# Side-chain swaps at a nanobody interface with an NTF2 family protein

The target is a bacterial nuclear transport factor 2 (NTF2) family protein.

Target sequence: MLTSDNLATDLIQHDPEIADGIASLRAALNEAQNGAPRIAHQKLHRVLAEGNFALCMIEGRRDGQHAGLFSLFRLADGKIVEHWTTCTPIPPRNEWKNDNGKF

Starting nanobody, numbered sequentially along the chain: QVQLVESGGGLVQAGGSLRLSCAASGFTENIIYMGWYRQAPGKEREFVAAIFPRVGSTYYADSVKGRFTISRDNAKNTVYLQMNSLKPEDTAVYYCAVIGLDLTYGVSLYNYWGQGTQVTVSS

All structures and changes in binding described here are computed predictions, and none has been confirmed by measurement.

## CDR3 and the target's strands

The first variant, L101R, replaces a CDR3 leucine that rests against target L44, C56 and I58. Its predicted effect is to lower affinity sharply relative to the reference, meaning the best design so far. The model finds no reliable bound arrangement, probably because this nonpolar patch cannot accommodate a long, charged side chain.

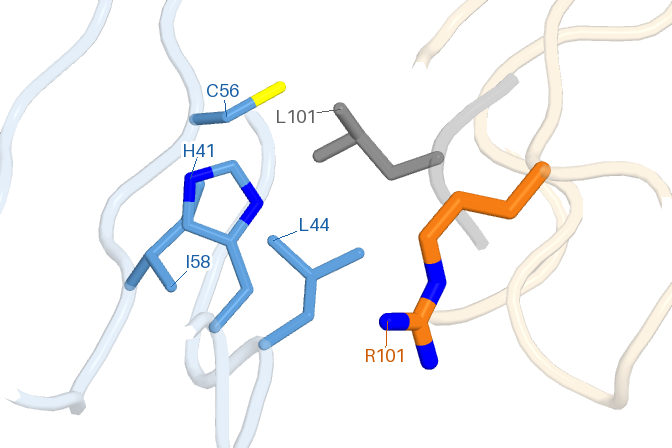
L101R near target H41, L44, C56 and I58, with the old side chain gray, the new one orange and target residues blue. In every panel, a dashed line is a polar contact in that particular model; the text counts only contacts that most of the models share.

S57I+Y59W+L101I alters the same leucine and two CDR2 residues: S57 grazes target A49, and Y59 lies against target G51, hydrogen bonding to its backbone. This variant looks like a much worse binder in the prediction. Its placement is again uncertain, so no single swap can be blamed.

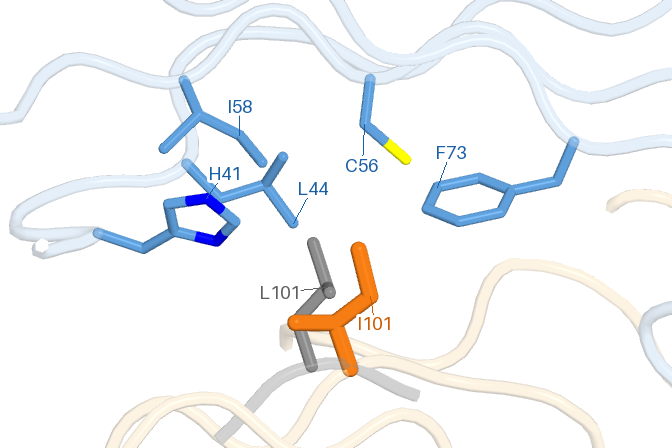
L101I beside target L44, C56, I58 and F73.

In Y59R+Y105V+N111V, the other two residues replaced are Y105, which contacts target P37, and N111, which hydrogen bonds to the target's G78 backbone. Applied to the reference, these swaps yield a looser predicted binder. R59 bonds to target N52 and V111 meets target I80, but both backbone bonds and the P37 contact disappear, and the gains apparently fail to compensate.

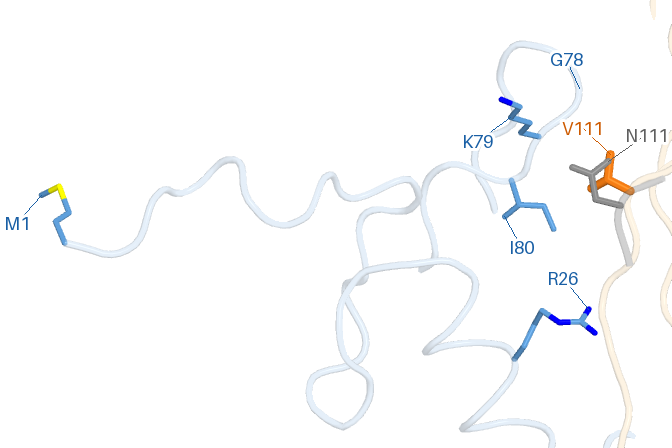
N111V beside target G78, K79 and I80.

## CDR3 between helix and strands

V107T changes a valine that only brushes N30 on the target's helix. Incorporating it is predicted to boost affinity, and this variant becomes the reference. Threonine makes the same faint contact, while binder L101 loses target C56. The contacts do not explain the gain, although a hydroxyl may suit a partly exposed position.

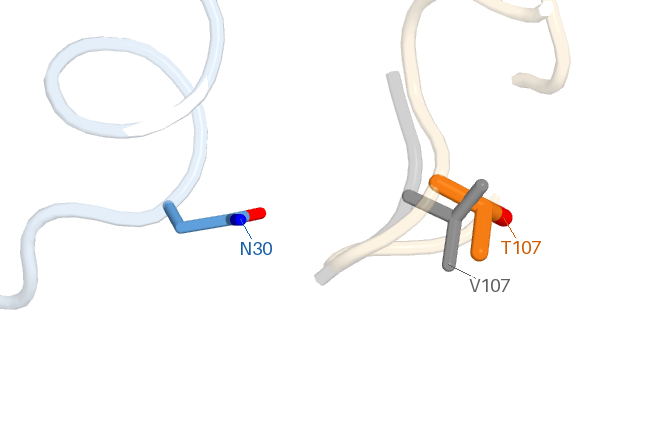
V107T beside target N30.

As for I99L, which replaces an isoleucine set against target L75, K79 and I80, the binder is expected to bind far worse. Leucine keeps L75 and I80 but loses K79, and binder V55 loses target L48. The two side chains are isomers, so the site seems to depend on shape as well as hydrophobicity.

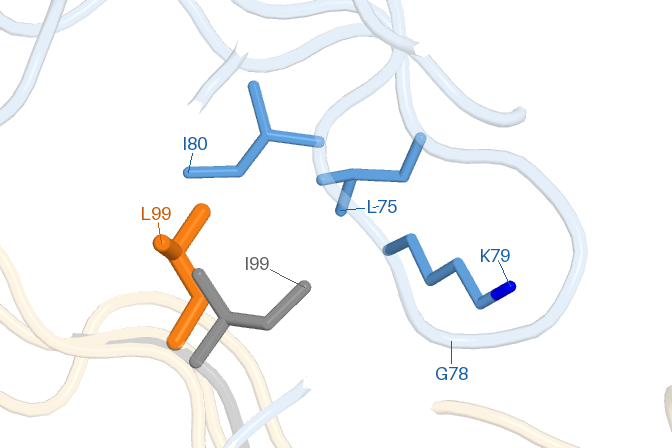
I99L among target L75, G78, K79 and I80.

I99G+L103F+L109I changes that isoleucine along with L103, which touches target H41 and K43, and L109, which sits among target L25, L29, F73 and I80 and bonds through its backbone to target R26. Together the swaps greatly lower predicted affinity. F103 gains target Q42, L44 and I58, but G99 has no lasting contact and I109 loses L29 and the R26 bond. Weakening these nonpolar anchors plausibly outweighs the added surface.

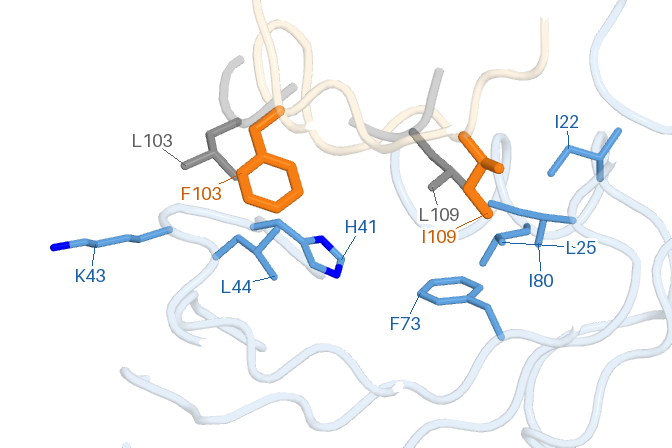
L109I and L103F with target L25, H41, K43, L44, F73 and I80.

S108L replaces a serine that makes no persistent target contact in the reference. The variant looks like a worse binder in the model. Leucine finds no partner either, so contacts offer no explanation; exposing a nonpolar group to water is one possible cost.

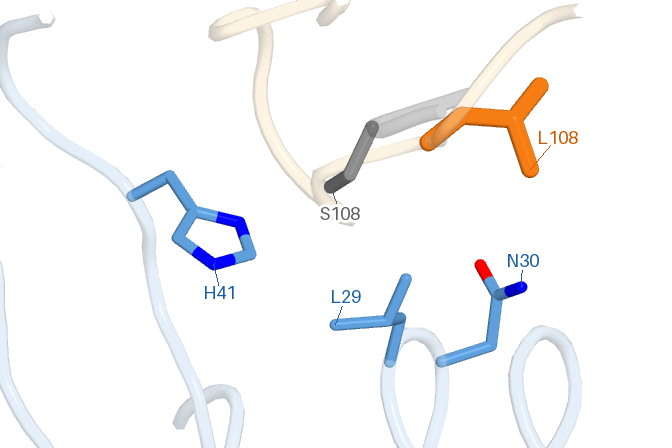
S108L near target L29, N30 and H41.

## CDR2 and the target's G51 loop

F52L+Y59M+S108T replaces F52, which covers target A49, A54 and L75, together with the G51-bound tyrosine and the free serine. These swaps yield a much looser predicted binder. L52 retains only A49, M59 touches G51 without a hydrogen bond, and T108 skims target R26. Losing the aromatic ring at 52 is a plausible cause, though it is not isolated here.

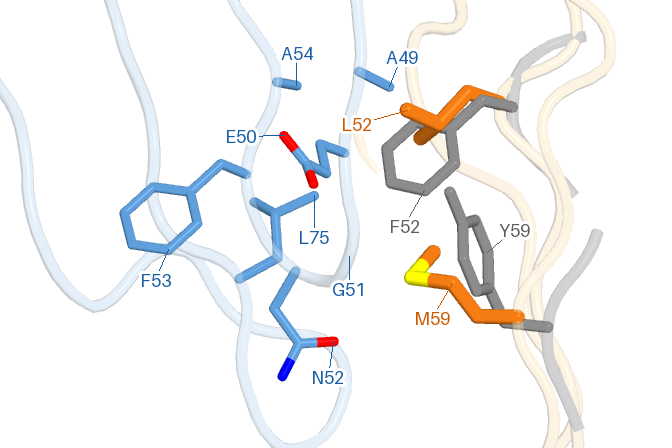
F52L and Y59M near target A49, G51, A54 and L75.

Y59S by itself removes the ring that lies on target G51 and bonds to its backbone. Incorporating it is predicted to leave affinity about the same, and the reference is kept. Serine has no stable contact, which suggests that the tyrosine's interactions add little and that the earlier losses owe more to the accompanying swaps.

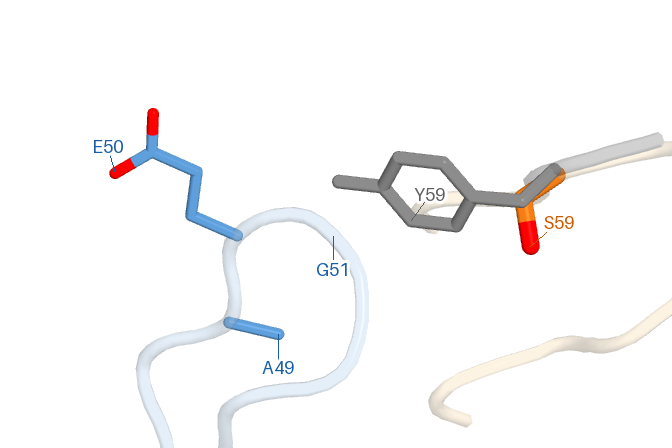
Y59S near target A49, E50 and G51.

V55I+Y59Q+L103S revisits Y59, enlarges a valine touching target V47 and L48, and shrinks the leucine beside target H41 and K43. With these swaps, the binder is expected to bind far worse. No dependable complex emerges; given the tolerance at 59, crowding at 55 or lost bulk at 103 is the likelier cause.

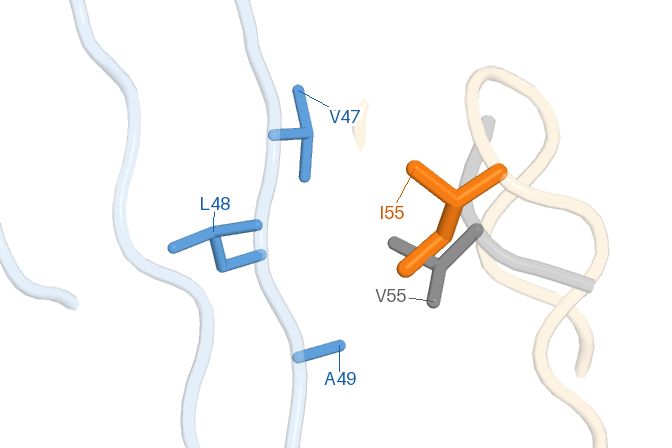
V55I beside target V47, L48 and A49.

## The surfaces around target H41, L44 and L75

L103F+G106Y+S108H alters the same leucine by target H41 and K43, plus two residues with no consistent contact in the reference. The combination raises predicted affinity and becomes the reference. F103 spreads across target H41, Q42, K43, L44 and I58, taking over the last two from binder L101. Y106 reaches target N30 and P37, while H108 remains free. Hydrogen bonds also form from binder T107 to target H41 and from binder Y105 to the target's G35 backbone. Broader aromatic coverage probably helps, although the swaps share the credit.

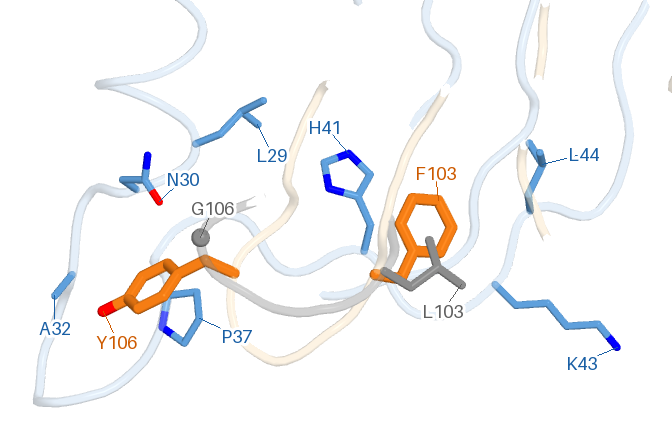
L103F and G106Y with target N30, P37, H41, K43 and L44.

F52E puts a carboxylate in place of the ring over target A49, A54 and L75. This variant looks like a far worse binder in the prediction. Glutamate touches target V47 and A49 but abandons A54 and L75, and binder V55 loses its strand contacts. A charge is probably costly on this nonpolar surface.

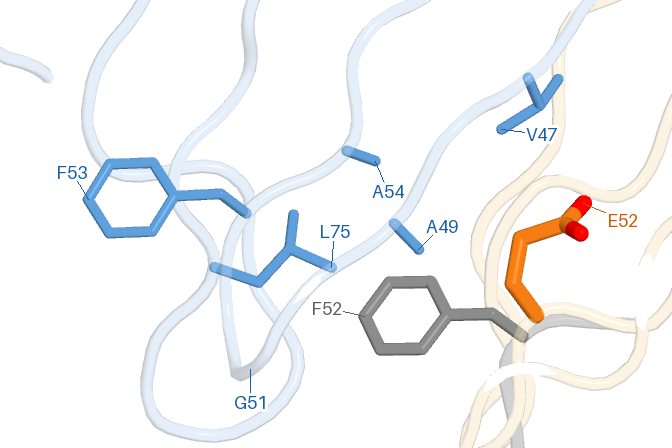
F52E near target V47, A49, A54 and L75.

R54Y+Y106H+N111T changes R54, which lies along target L44 and V47 and bonds to the L44 backbone, together with the tyrosine at target N30 and P37 and the asparagine bonded to target G78. The swaps yield a much looser predicted binder. Y54 keeps the nonpolar contacts without the bond, H106 loses P37, and T111 scarcely reaches G78. Binder Y105 also disengages, so the damage may be cumulative.

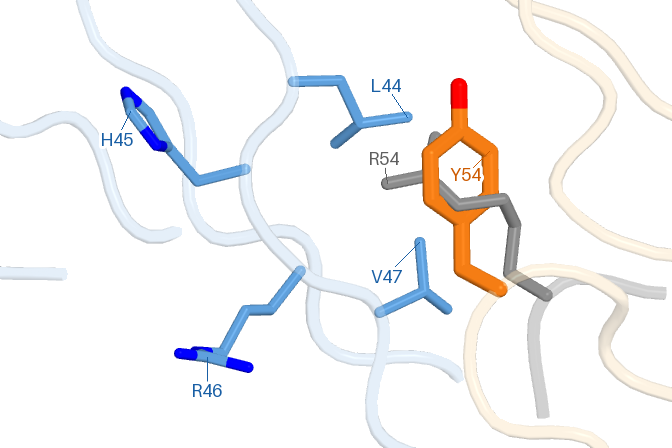
R54Y beside target L44, H45, R46 and V47.

Y33L+I99W+F103W replaces a CDR1 tyrosine touching target L75, the isoleucine at target L75, K79 and I80, and the phenylalanine spanning target H41 to L44 and I58. Incorporating them is predicted to reduce affinity severely. L33 keeps L75, but W99 shifts to target F73 and I80, and W103 holds only K43. The tryptophans may be too large to seat properly.

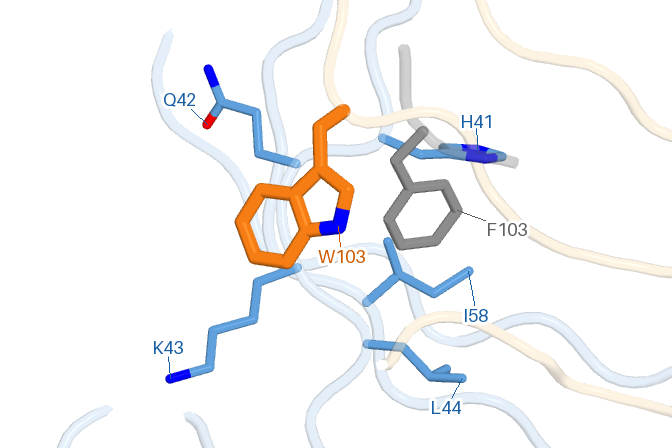
F103W near target H41, K43, L44 and I58.

## CDR2 along the target's L44–A49 strand

F52W+V55N+L101A changes the ring over target A49, A54 and L75, the valine at target V47 and L48, and a leucine that now only grazes target I58. Here the binder is expected to bind about as well as before, and the reference stands. W52 adds target N52, F53 and a bond to the G51 backbone, N55 bonds to the target's V47 backbone, and A101 loses contact. Gains may offset losses, and L101 probably matters less once F103 covers its former partners.

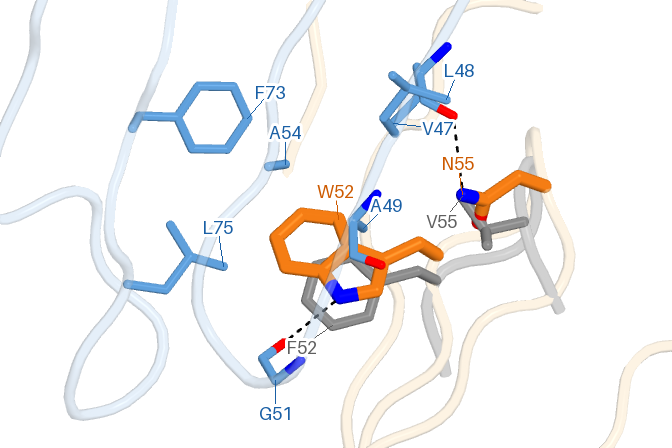
F52W and V55N with target V47, A49, G51, A54 and L75.

R54Y+Y106G+N111S again replaces the residues engaging target L44 and V47, N30 and P37, and G78, respectively. It lowers predicted affinity sharply. S111 preserves the G78 bond, but Y54 lacks the L44 bond and G106 makes only glancing contacts. Both variants carrying Y54 also remove Y106, so the two effects cannot be separated.

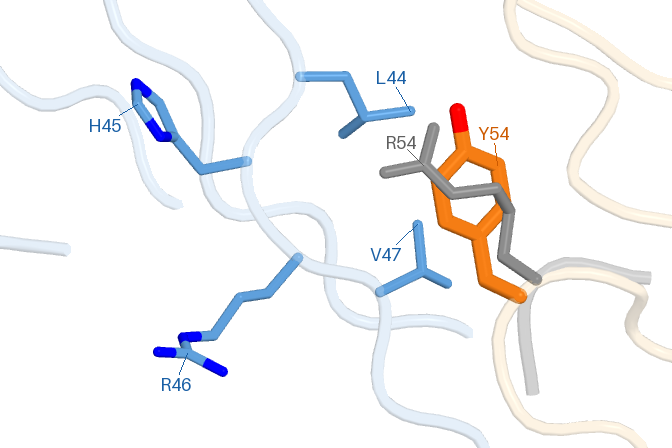
R54Y near target L44, H45 and V47.

F52Y+R54M+Y105N alters the ring over target A49, A54 and L75, the arginine along target L44 and V47, and the tyrosine that touches target P37 and bonds to G35. The variant looks like a better binder in the model and becomes the reference. Y52 keeps its contacts and adds a bond to the target's G51 backbone, a plausible contributor. M54 retains L44 and V47, suggesting that arginine's charge and hydrogen bond are dispensable. N105 hardly reaches P37, but binder Y106 gains target A32 and binder L109 gains target I22.

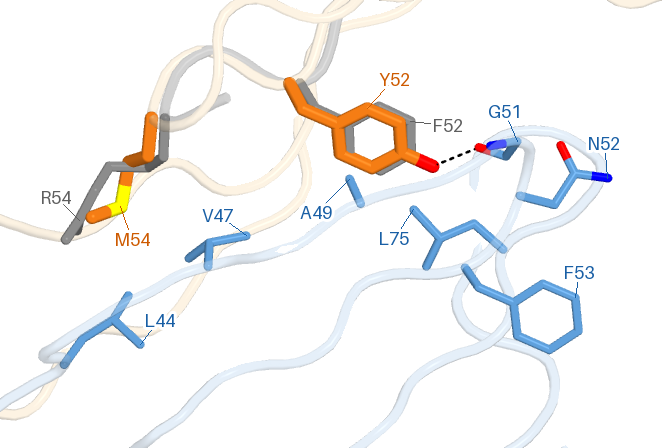
F52Y and R54M with target L44, V47, A49, G51 and L75.

Y52N removes the ring that covers target A49, A54 and L75 and bonds to G51. Applied to the reference, it yields a far looser predicted binder. The complex cannot be placed with confidence, suggesting that a small polar group is no substitute for the aromatic surface.

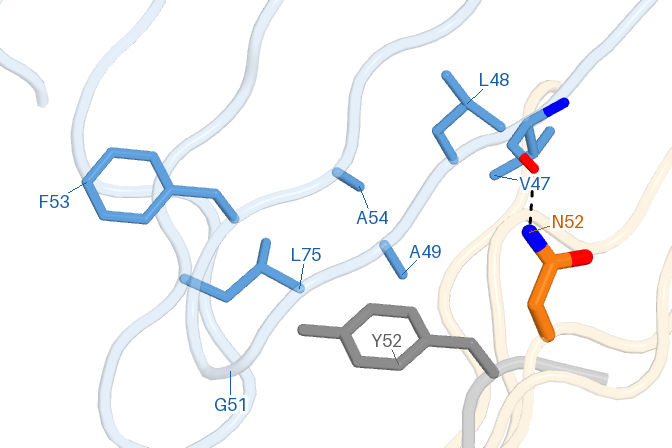
Y52N near target A49, G51, A54 and L75.

## What the target favors

The best design carries F52Y+R54M+L103F+Y105N+G106Y+V107T+S108H. It is predicted to bind far better than the starting nanobody, with a confidently modelled interface.

Final sequence: QVQLVESGGGLVQAGGSLRLSCAASGFTENIIYMGWYRQAPGKEREFVAAIYPMVGSTYYADSVKGRFTISRDNAKNTVYLQMNSLKPEDTAVYYCAVIGLDFTNYTHLYNYWGQGTQVTVSS

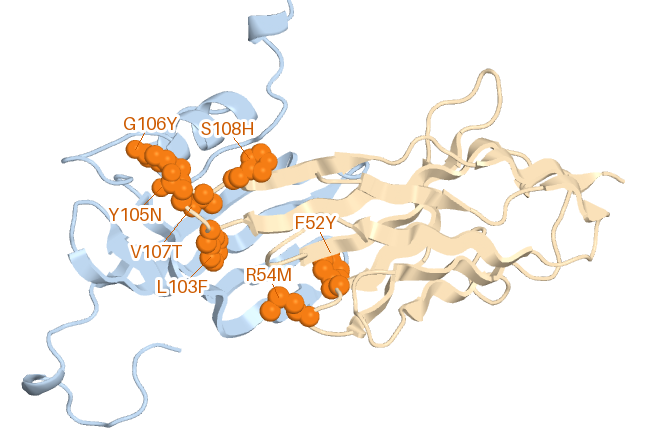
The final complex, with the target pale blue, the binder pale orange and side chains that differ from the start as orange spheres.

The predictions favor an aromatic residue at binder position 52, over target A49, A54 and L75, with tyrosine also bonding to the G51 backbone. They favor isoleucine at 99, against target L75, K79 and I80, where even leucine is costly.

Evidence from combined swaps supports phenylalanine at 103 across the target's H41–L44 strand, tyrosine at 106 by target N30 and P37, leucine at 109 against the helix, and a flexible chain such as methionine at 54. Threonine is preferred to valine at 107. The final model also retains hydrogen bonds from binder Y37 and N111 to the target's G78 backbone, while position 59 appears comparatively tolerant.

The predictions argue against charged or small side chains at 52, arginine at 101 and leucine at 108 and, less certainly, against tryptophan at 99 or 103. Overall, they favor nonpolar side chains closely matched in shape to the target's surface, with hydrogen bonds added where that fit is preserved.